Fitting a minibinder to an excisionase-family DNA-binding domain

A tyrosine sits on a helix of this target, right beside an arginine, so that a broad aromatic ring and a positive charge share one small patch of surface. The target is an excisionase-family DNA-binding domain-containing protein from Geodermatophilus, and the sequence used here may be just one domain of it. Nothing has been tested at the bench: the structures and all effects on binding are a model's predictions.

The target sequence is: MTSTTGRSSASDLMTLAETAAYLRTPVATLRYWRHLGEGPAGFRLGRRVMFKRADVDAWLDARRRTETH

The starting design, a 94-residue minibinder, is: SSQEYVVGILREILLEEGFSEAEIDRNLAAVTAAVGSSAREFRRGARRSIERAVRAARPEVRERLRRELKAAVATVLLASGEIDERQARAFKEQ

Predicted structure:
Amino acid sequence: MTSTTGRSSASDLMTLAETAAYLRTPVATLRYWRHLGEGPAGFRLGRRVMFKRADVDAWLDARRRTETH
Amino acid sequence: SSQEYVVGILREILLEEGFSEAEIDRNLAAVTAAVGSSAREFRRGARRSIERAVRAARPEVRERLRRELKAAVATVLLASGEIDERQARAFKEQ
């Protein structure tokens, strides 16, 4: 089933640092976005803030749509 | 405020590194007690406050803490208009 083109799991989780790298932005910028209530949605899991890749991708898609219009 | 943002970042990093709530509270109290009450005093004392937080932390987290706190201070001062981009870069490099 590795030939499936879509995401097969909502468990694709990223740390804050991994998310910043994925977005190609400094960690401090992502932290500040979160402080302002902006940026991709994250949640606390134990001692860390985690991000679902799907939520980060959805946030990116939303930004592209607002810039197109 | 700028101070509240940076204190919040310090708390998050210490939590991630496994410090207890009591240890975190003691570190935050020491840092906030050393910082003056105005934004100007915060800016002037930011490096000293960073080094106090770093010195209070376990050795293995010090490099991360210094780097992240410098970035946090630079970010909030830039966003508030207290410094420009050149000054923010210089702050992080010192």
């Amino acid at each position: 089933m590795t030939s499936t083109t879509g995401r097969s799991s909502a468990s694709d989780l990223m740390t804050l640092a991994e998310t910043a790298a994925y977005l190609r932005t400094p960690v401090a910028t992502l932290r500040y976005w979160r402080h302002l209530g902006e940026g991709p949605a994250g949640f606390r899991l134990g001692r860390r803030v985690m991000f679902k890749r799907a939520d980060v991708d959805a946030w990116l898609d939303a930004r592209r749509r607002t810039e197109t219009h | 405020s700028s101070q509240e943002y940076v204190v919040g970042i310090l708390r998050e990093i210490l939590l991630e590194e496994g410090f207890s709530e009591a240890e975190i509270d003691r570190n935050l109290a020491a840092v906030t007690a050393a910082v003056g009450s105005s934004a100007r005093e915060f800016r002037r004392g930011a490096r000293r406050s960073i080094e106090r937080a770093v010195r209070a932390a376990r050795p293995e987290v010090r490099e991360r803490l210094r780097r992240e706190l410098k970035a946090a201070v630079a970010t909030v001062l830039l966003a508030s208009g207290e410094i420009d981009e050149r000054q923010a870069r210089a702050f992080k490099e010192q």

The tyrosine is the target's Y32 and its neighbor is R31. From the binder's first helix, Y5 lies against the target's Y32 and H35 and hydrogen bonds to the backbone of Y32. Binder I9 rests on R31, E12 forms salt bridges with R31 and R44, and the backbone of E16 hydrogen bonds to R47 in a target loop. From the binder's fourth helix, T75 and A79 meet Y32, while E68 and R64 lie near R31. Every mutation below is in the binder, and each mutant is compared with the working design, the best one so far.

The first mutant, T75S, gives a large predicted loss. The threonine sits against the target's Y32, and with serine in its place the model cannot settle on how the two proteins fit together. Serine keeps the hydroxyl but lacks the methyl group, which suggests that this bit of nonpolar bulk matters beside the ring.

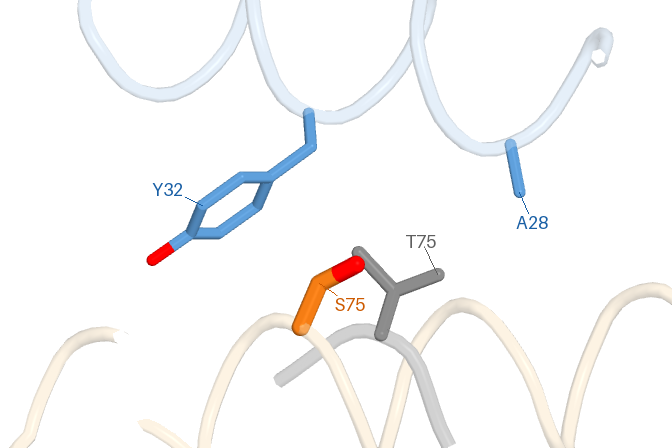
T75S near the target's A28 and Y32, with the old side chain in gray, the new one in orange and target residues in blue. Here and below, any dashes link polar atoms that lie close in one sampled model; only those that persist from model to model count as bonds in the text.

I9Q brings a steep predicted loss. Isoleucine leans on the target's R31, and the glutamine mutant has no reliable docking arrangement. An arginine has a greasy stem beneath its charged tip, and a polar amide is probably a poorer partner for that stem.

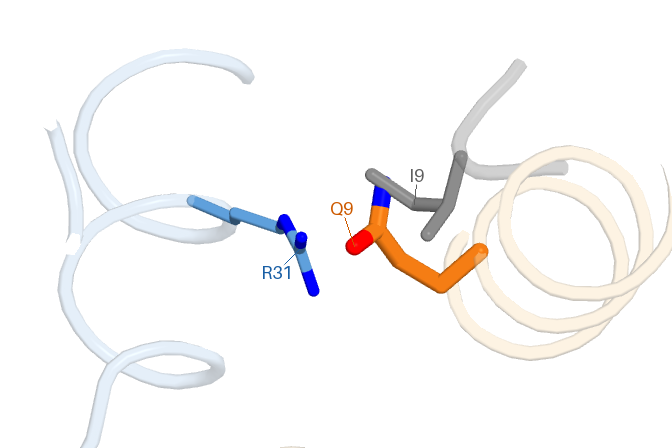
I9Q beside the target's R31.

With I9Y, the predicted loss is again large, and the placement of the binder is uncertain. Tyrosine offers R31 plenty of nonpolar surface, but it is long, flat and tipped with a hydroxyl. Taken with glutamine, it suggests that the position prefers a compact aliphatic side chain.

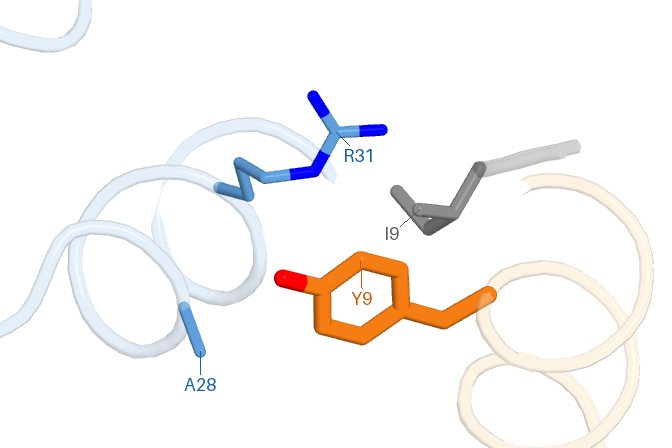
I9Y with the target's A28 and R31.

E16M comes out as a heavy predicted loss. The glutamate's backbone hydrogen bonds to the target's R47, and the mutant yields no trustworthy complex. Methionine has the same backbone, so that bond alone does not explain the result. Losing a negative charge near an arginine-rich surface may contribute.

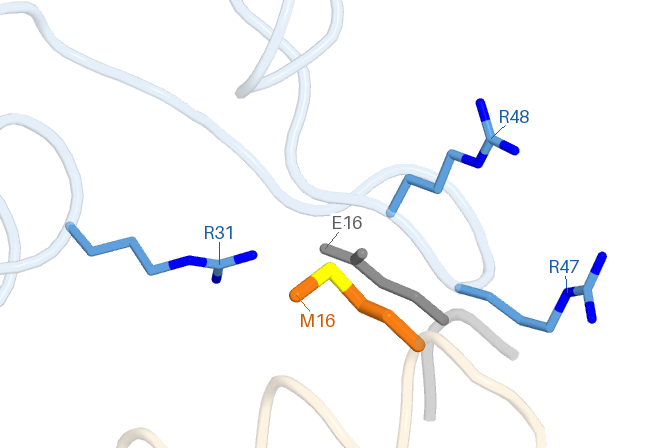
E16M, laid onto the earlier design's pose, with the target's R31, R47 and R48.

Next door, E17D produces a predicted loss. The glutamate only grazes the target's R47, and the shorter aspartate keeps no consistent contact with the target, although binder V76 now meets Y32. The charge is unchanged, so the cost may lie in shorter reach or in aspartate's weaker taste for helices.

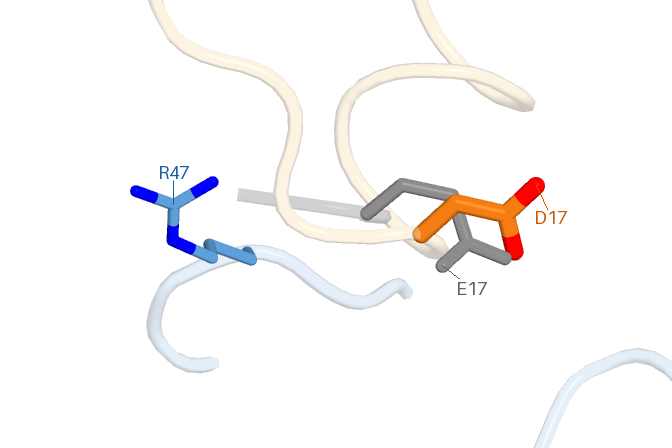
E17D near the target's R47.

A71F, on the fourth helix, is a predicted loss. Alanine just brushes the target's A28, and with phenylalanine the model is unsure where the binder belongs. A light contact need not mean there is room for a ring.

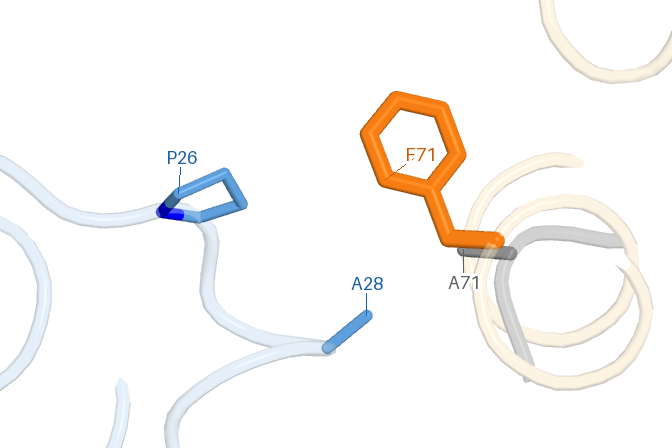
A71F with the target's P26 and A28.

For E16N, the model predicts a large loss. The backbone link to the target's R47 gives way to an unresolved binding mode. Asparagine is polar but neutral and shorter than glutamate, so polarity alone appears insufficient.

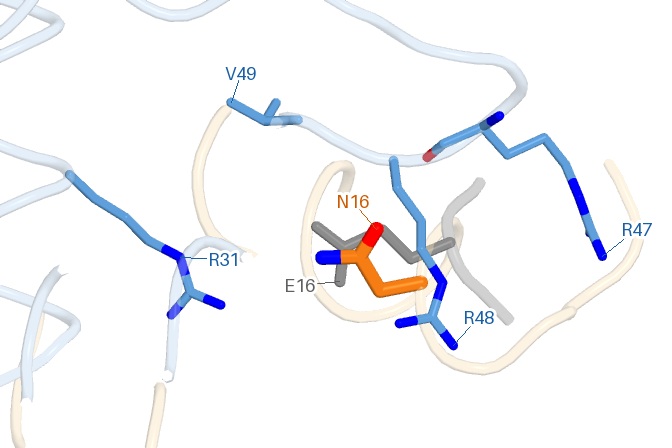
E16N among the target's R31, R47, R48 and V49.

A71V registers as a predicted loss. The faint contact with the target's A28 is replaced by a complex too uncertain to interpret. Valine is much smaller than phenylalanine, but its branch sits close to the backbone, where it could crowd neighbors or strain the helix.

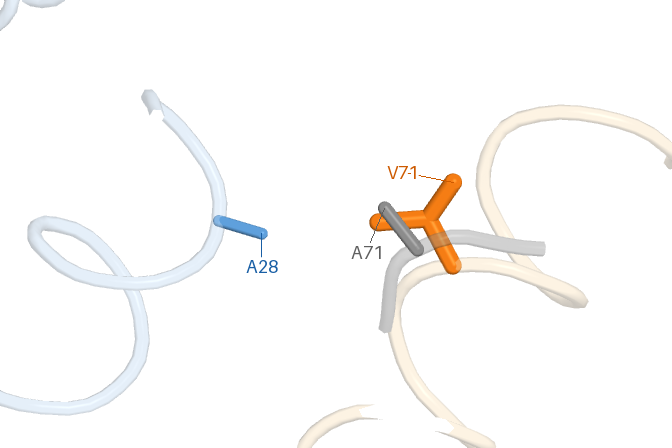
A71V beside the target's A28.

E16D leads to a large predicted loss, with no dependable arrangement in which to look for the bond to the target's R47. Aspartate keeps the negative charge, so charge cannot be the whole story. Methionine, asparagine and aspartate together suggest that the position needs both the charge and the reach of glutamate.

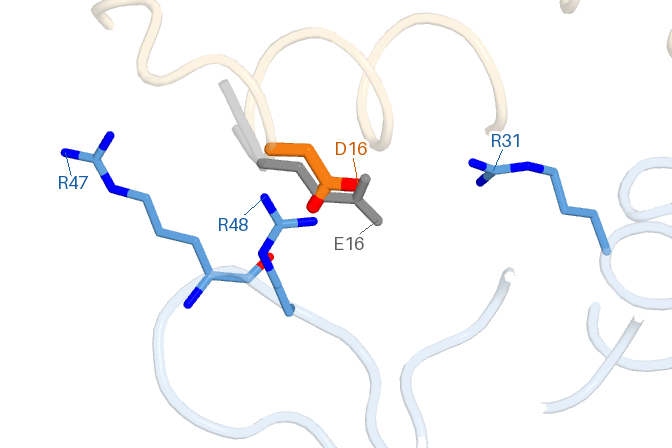
E16D with the target's R31, R47 and R48.

The result for A71E is a predicted loss. As with the other replacements for this alanine near the target's A28, the docking becomes doubtful. An aromatic, a branched and an acidic residue all trail alanine in this design, perhaps because its small size and liking for helices help the binder settle.

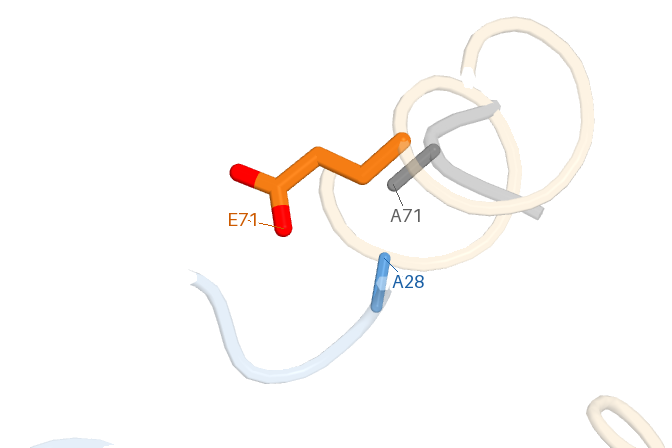
A71E next to the target's A28.

R64K delivers a predicted gain. The binder's arginine sits close to the target's R31, one positive charge against another, whereas the lysine makes no lasting contact with the target. Lysine is positive too, so the likely benefit is that its charge stays out of the way. The working design now carries R64K.

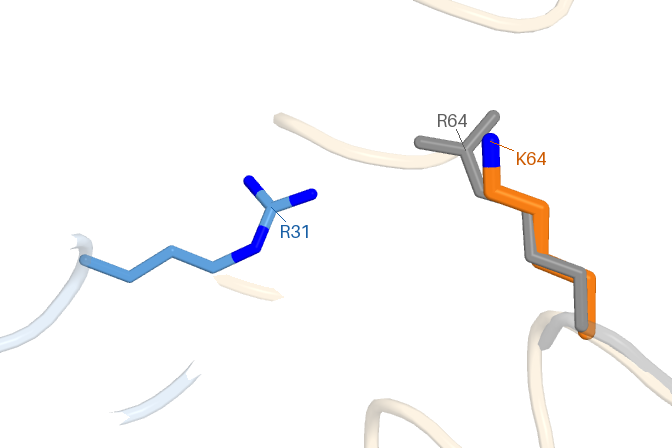
R64K and the target's R31.

A79G leaves predicted binding about the same. Alanine's methyl rests against the target's Y32, and glycine hardly reaches the ring, but binder V76 picks up a contact there. That may compensate for the missing methyl. The alanine stays.

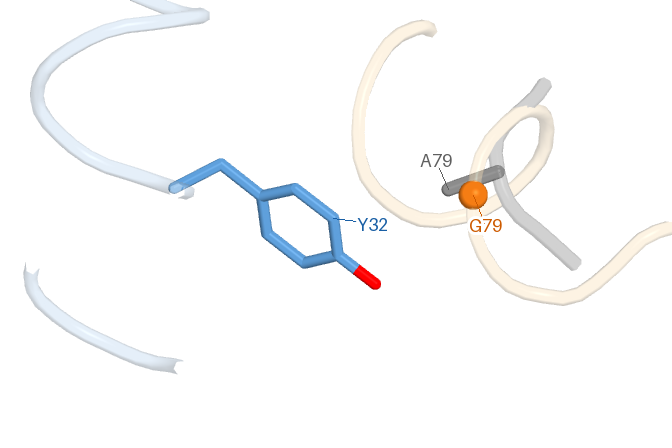
A79G beside the target's Y32.

A72M makes little predicted difference. Alanine skims the target's A28, while methionine lies against both A28 and R31. Binder Y5 also reaches the target's L36, and I9 reaches Y32 and H35, but Y5 loses its hydrogen bond and T75 loses touch with Y32. The changes seem to cancel, and the mutation is not kept.

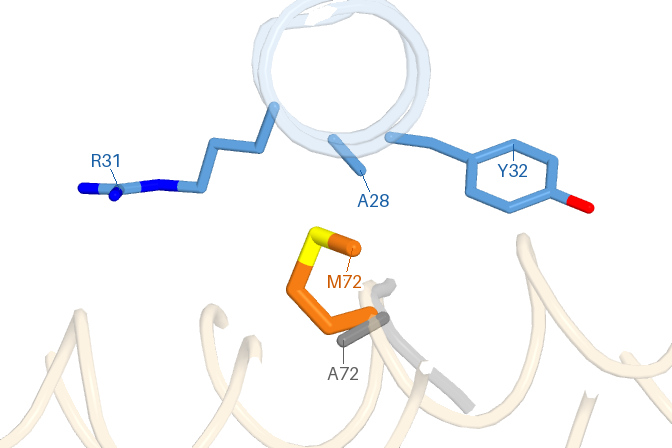
A72M with the target's A28, R31 and Y32.

Y5I earns a predicted gain. Isoleucine gives up the hydrogen bond to the backbone of the target's Y32, but keeps contact with Y32 and H35 and adds L36. Binder I9 extends to Y32 and H35, and I13 meets R31, while T75 slips off Y32. A smaller hydrophobic residue plausibly lets the first helix nestle closer, although A72M shows some of the same shifts without a gain. The working design becomes R64K+Y5I.

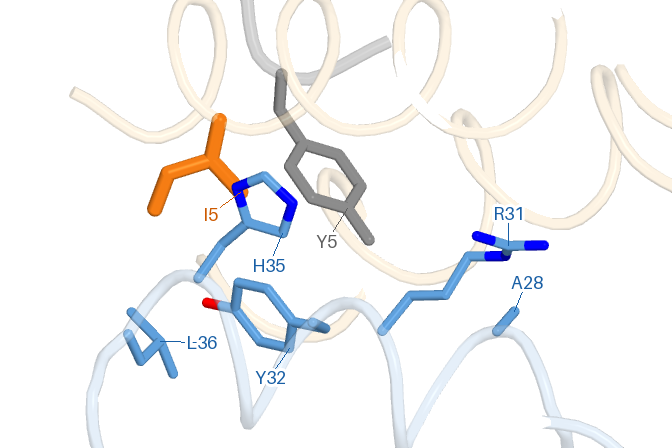
Y5I with the target's A28, R31, Y32, H35 and L36.

On this new background, A71E is neutral in the prediction. Glutamate, like alanine, makes only glancing contact with the target's A28. The earlier loss therefore depends on context, and the improved interface may simply be more forgiving. Alanine remains in the working design.

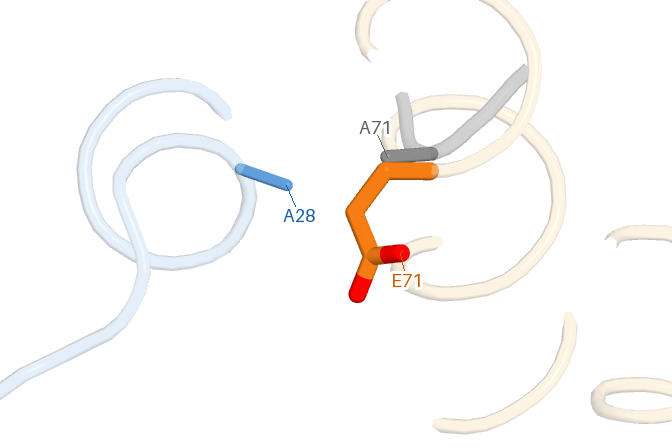
A71E and the target's A28, on the R64K+Y5I background.

A72Y results in a large predicted loss. Where alanine hardly meets the target's A28, tyrosine presses against A28 and R31 and hydrogen bonds to R31. Binder E12 gains a hydrogen bond to the target's H35, but E68 loses its salt bridge with R31. The rigid ring may disturb the charge pairing around that arginine in a way flexible methionine does not. New contacts are no guarantee of a better design.

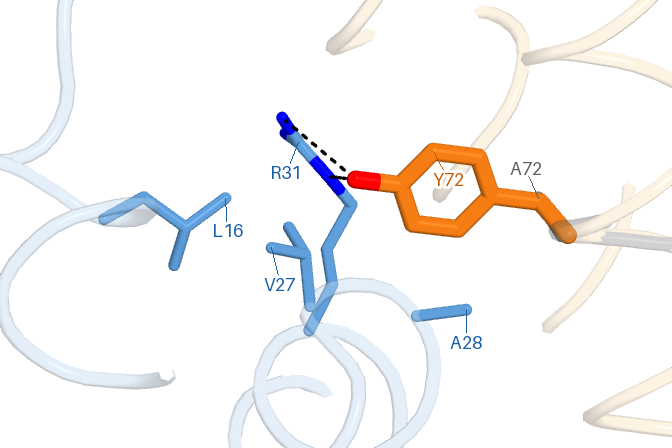
A72Y among the target's L16, V27, A28 and R31.

With L15F comes a predicted gain. Leucine only brushes the target's R44 and R47, while phenylalanine lies against R47 and hydrogen bonds to it through its own backbone. Aromatic faces pair well with arginine, and this one probably helps hold the target's loop against the first helix. The working design is now R64K+Y5I+L15F.

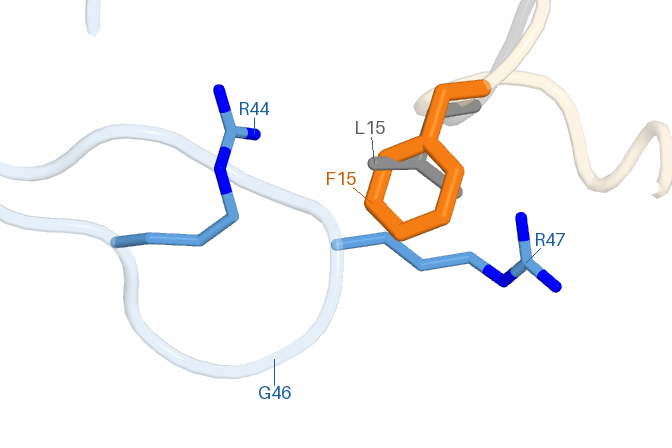
L15F with the target's R44, G46 and R47.

Tried here, A79G again yields neither a predicted gain nor a loss. Glycine largely lets go of the target's Y32, but binder T75 returns to the ring and the backbone of S80 hydrogen bonds to it. Binder I5, meanwhile, loses the target's L36. This looks like an even trade, and alanine is retained.

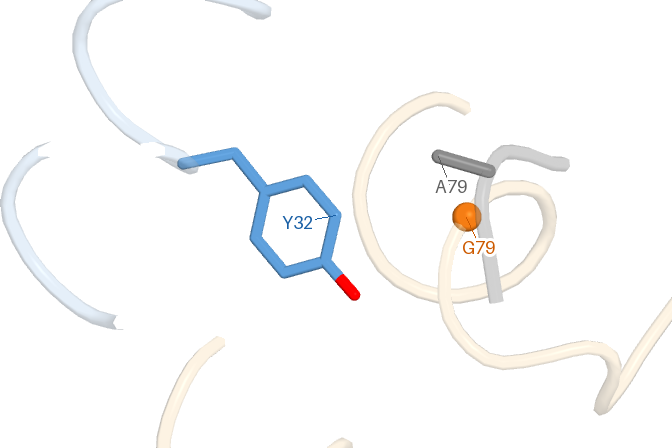
A79G near the target's Y32, on the R64K+Y5I+L15F background.

V76T has no appreciable predicted effect. Valine sits against the target's Y32, and threonine, with nearly the same branched shape, does likewise. The position seems to tolerate a hydroxyl in place of a methyl, but the working design keeps valine.

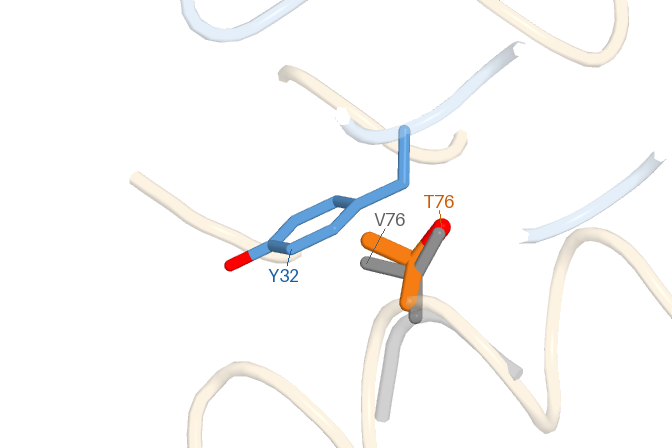
V76T against the target's Y32.

The best design overall is R64K+Y5I+L15F, a large predicted gain over the start, with an interface the model places confidently.

Its sequence is: SSQEIVVGILREILFEEGFSEAEIDRNLAAVTAAVGSSAREFRRGARRSIERAVRAARPEVREKLRRELKAAVATVLLASGEIDERQARAFKEQ

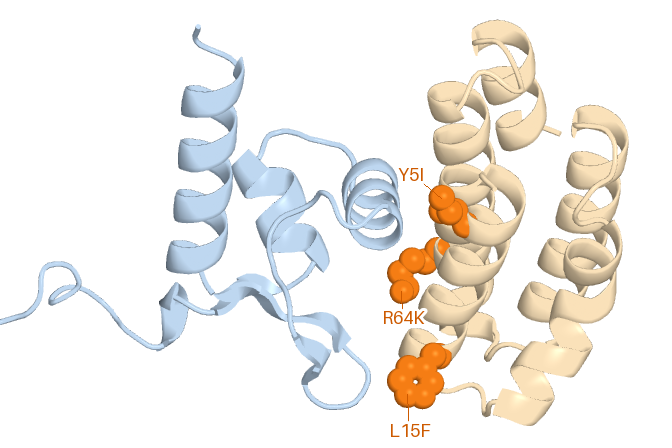
The final complex, with the target in pale blue, the binder in pale orange and the side chains that differ from the start as orange spheres.

For this target, the predictions favor compact hydrophobic side chains around Y32. Binder I5 covers the target's Y32, H35 and L36, and I9 spans R31, Y32 and H35, with I13 also against R31. On the fourth helix, V76 and A79 flank Y32 and tolerate the small changes tried. T75, which ends up against the target's A28 and T29, is favored over serine.

Around the target's arginines, the predictions favor long acidic side chains and an aromatic ring. In the final model, binder E12 forms salt bridges with R31, R34 and R44, and E16 forms one with R31, which fits the preference for glutamate there. Binder F15 lies against the target's R47, and the backbones of F15 and F19 both hydrogen bond to that residue.

The predictions argue against an arginine at binder position 64, close to the target's R31, against glutamine or tyrosine at 9, against shortening the acids at 16 and 17, and against tyrosine at 72. Alanine is the safest choice at 71, where none of the larger residues tried gives a predicted gain.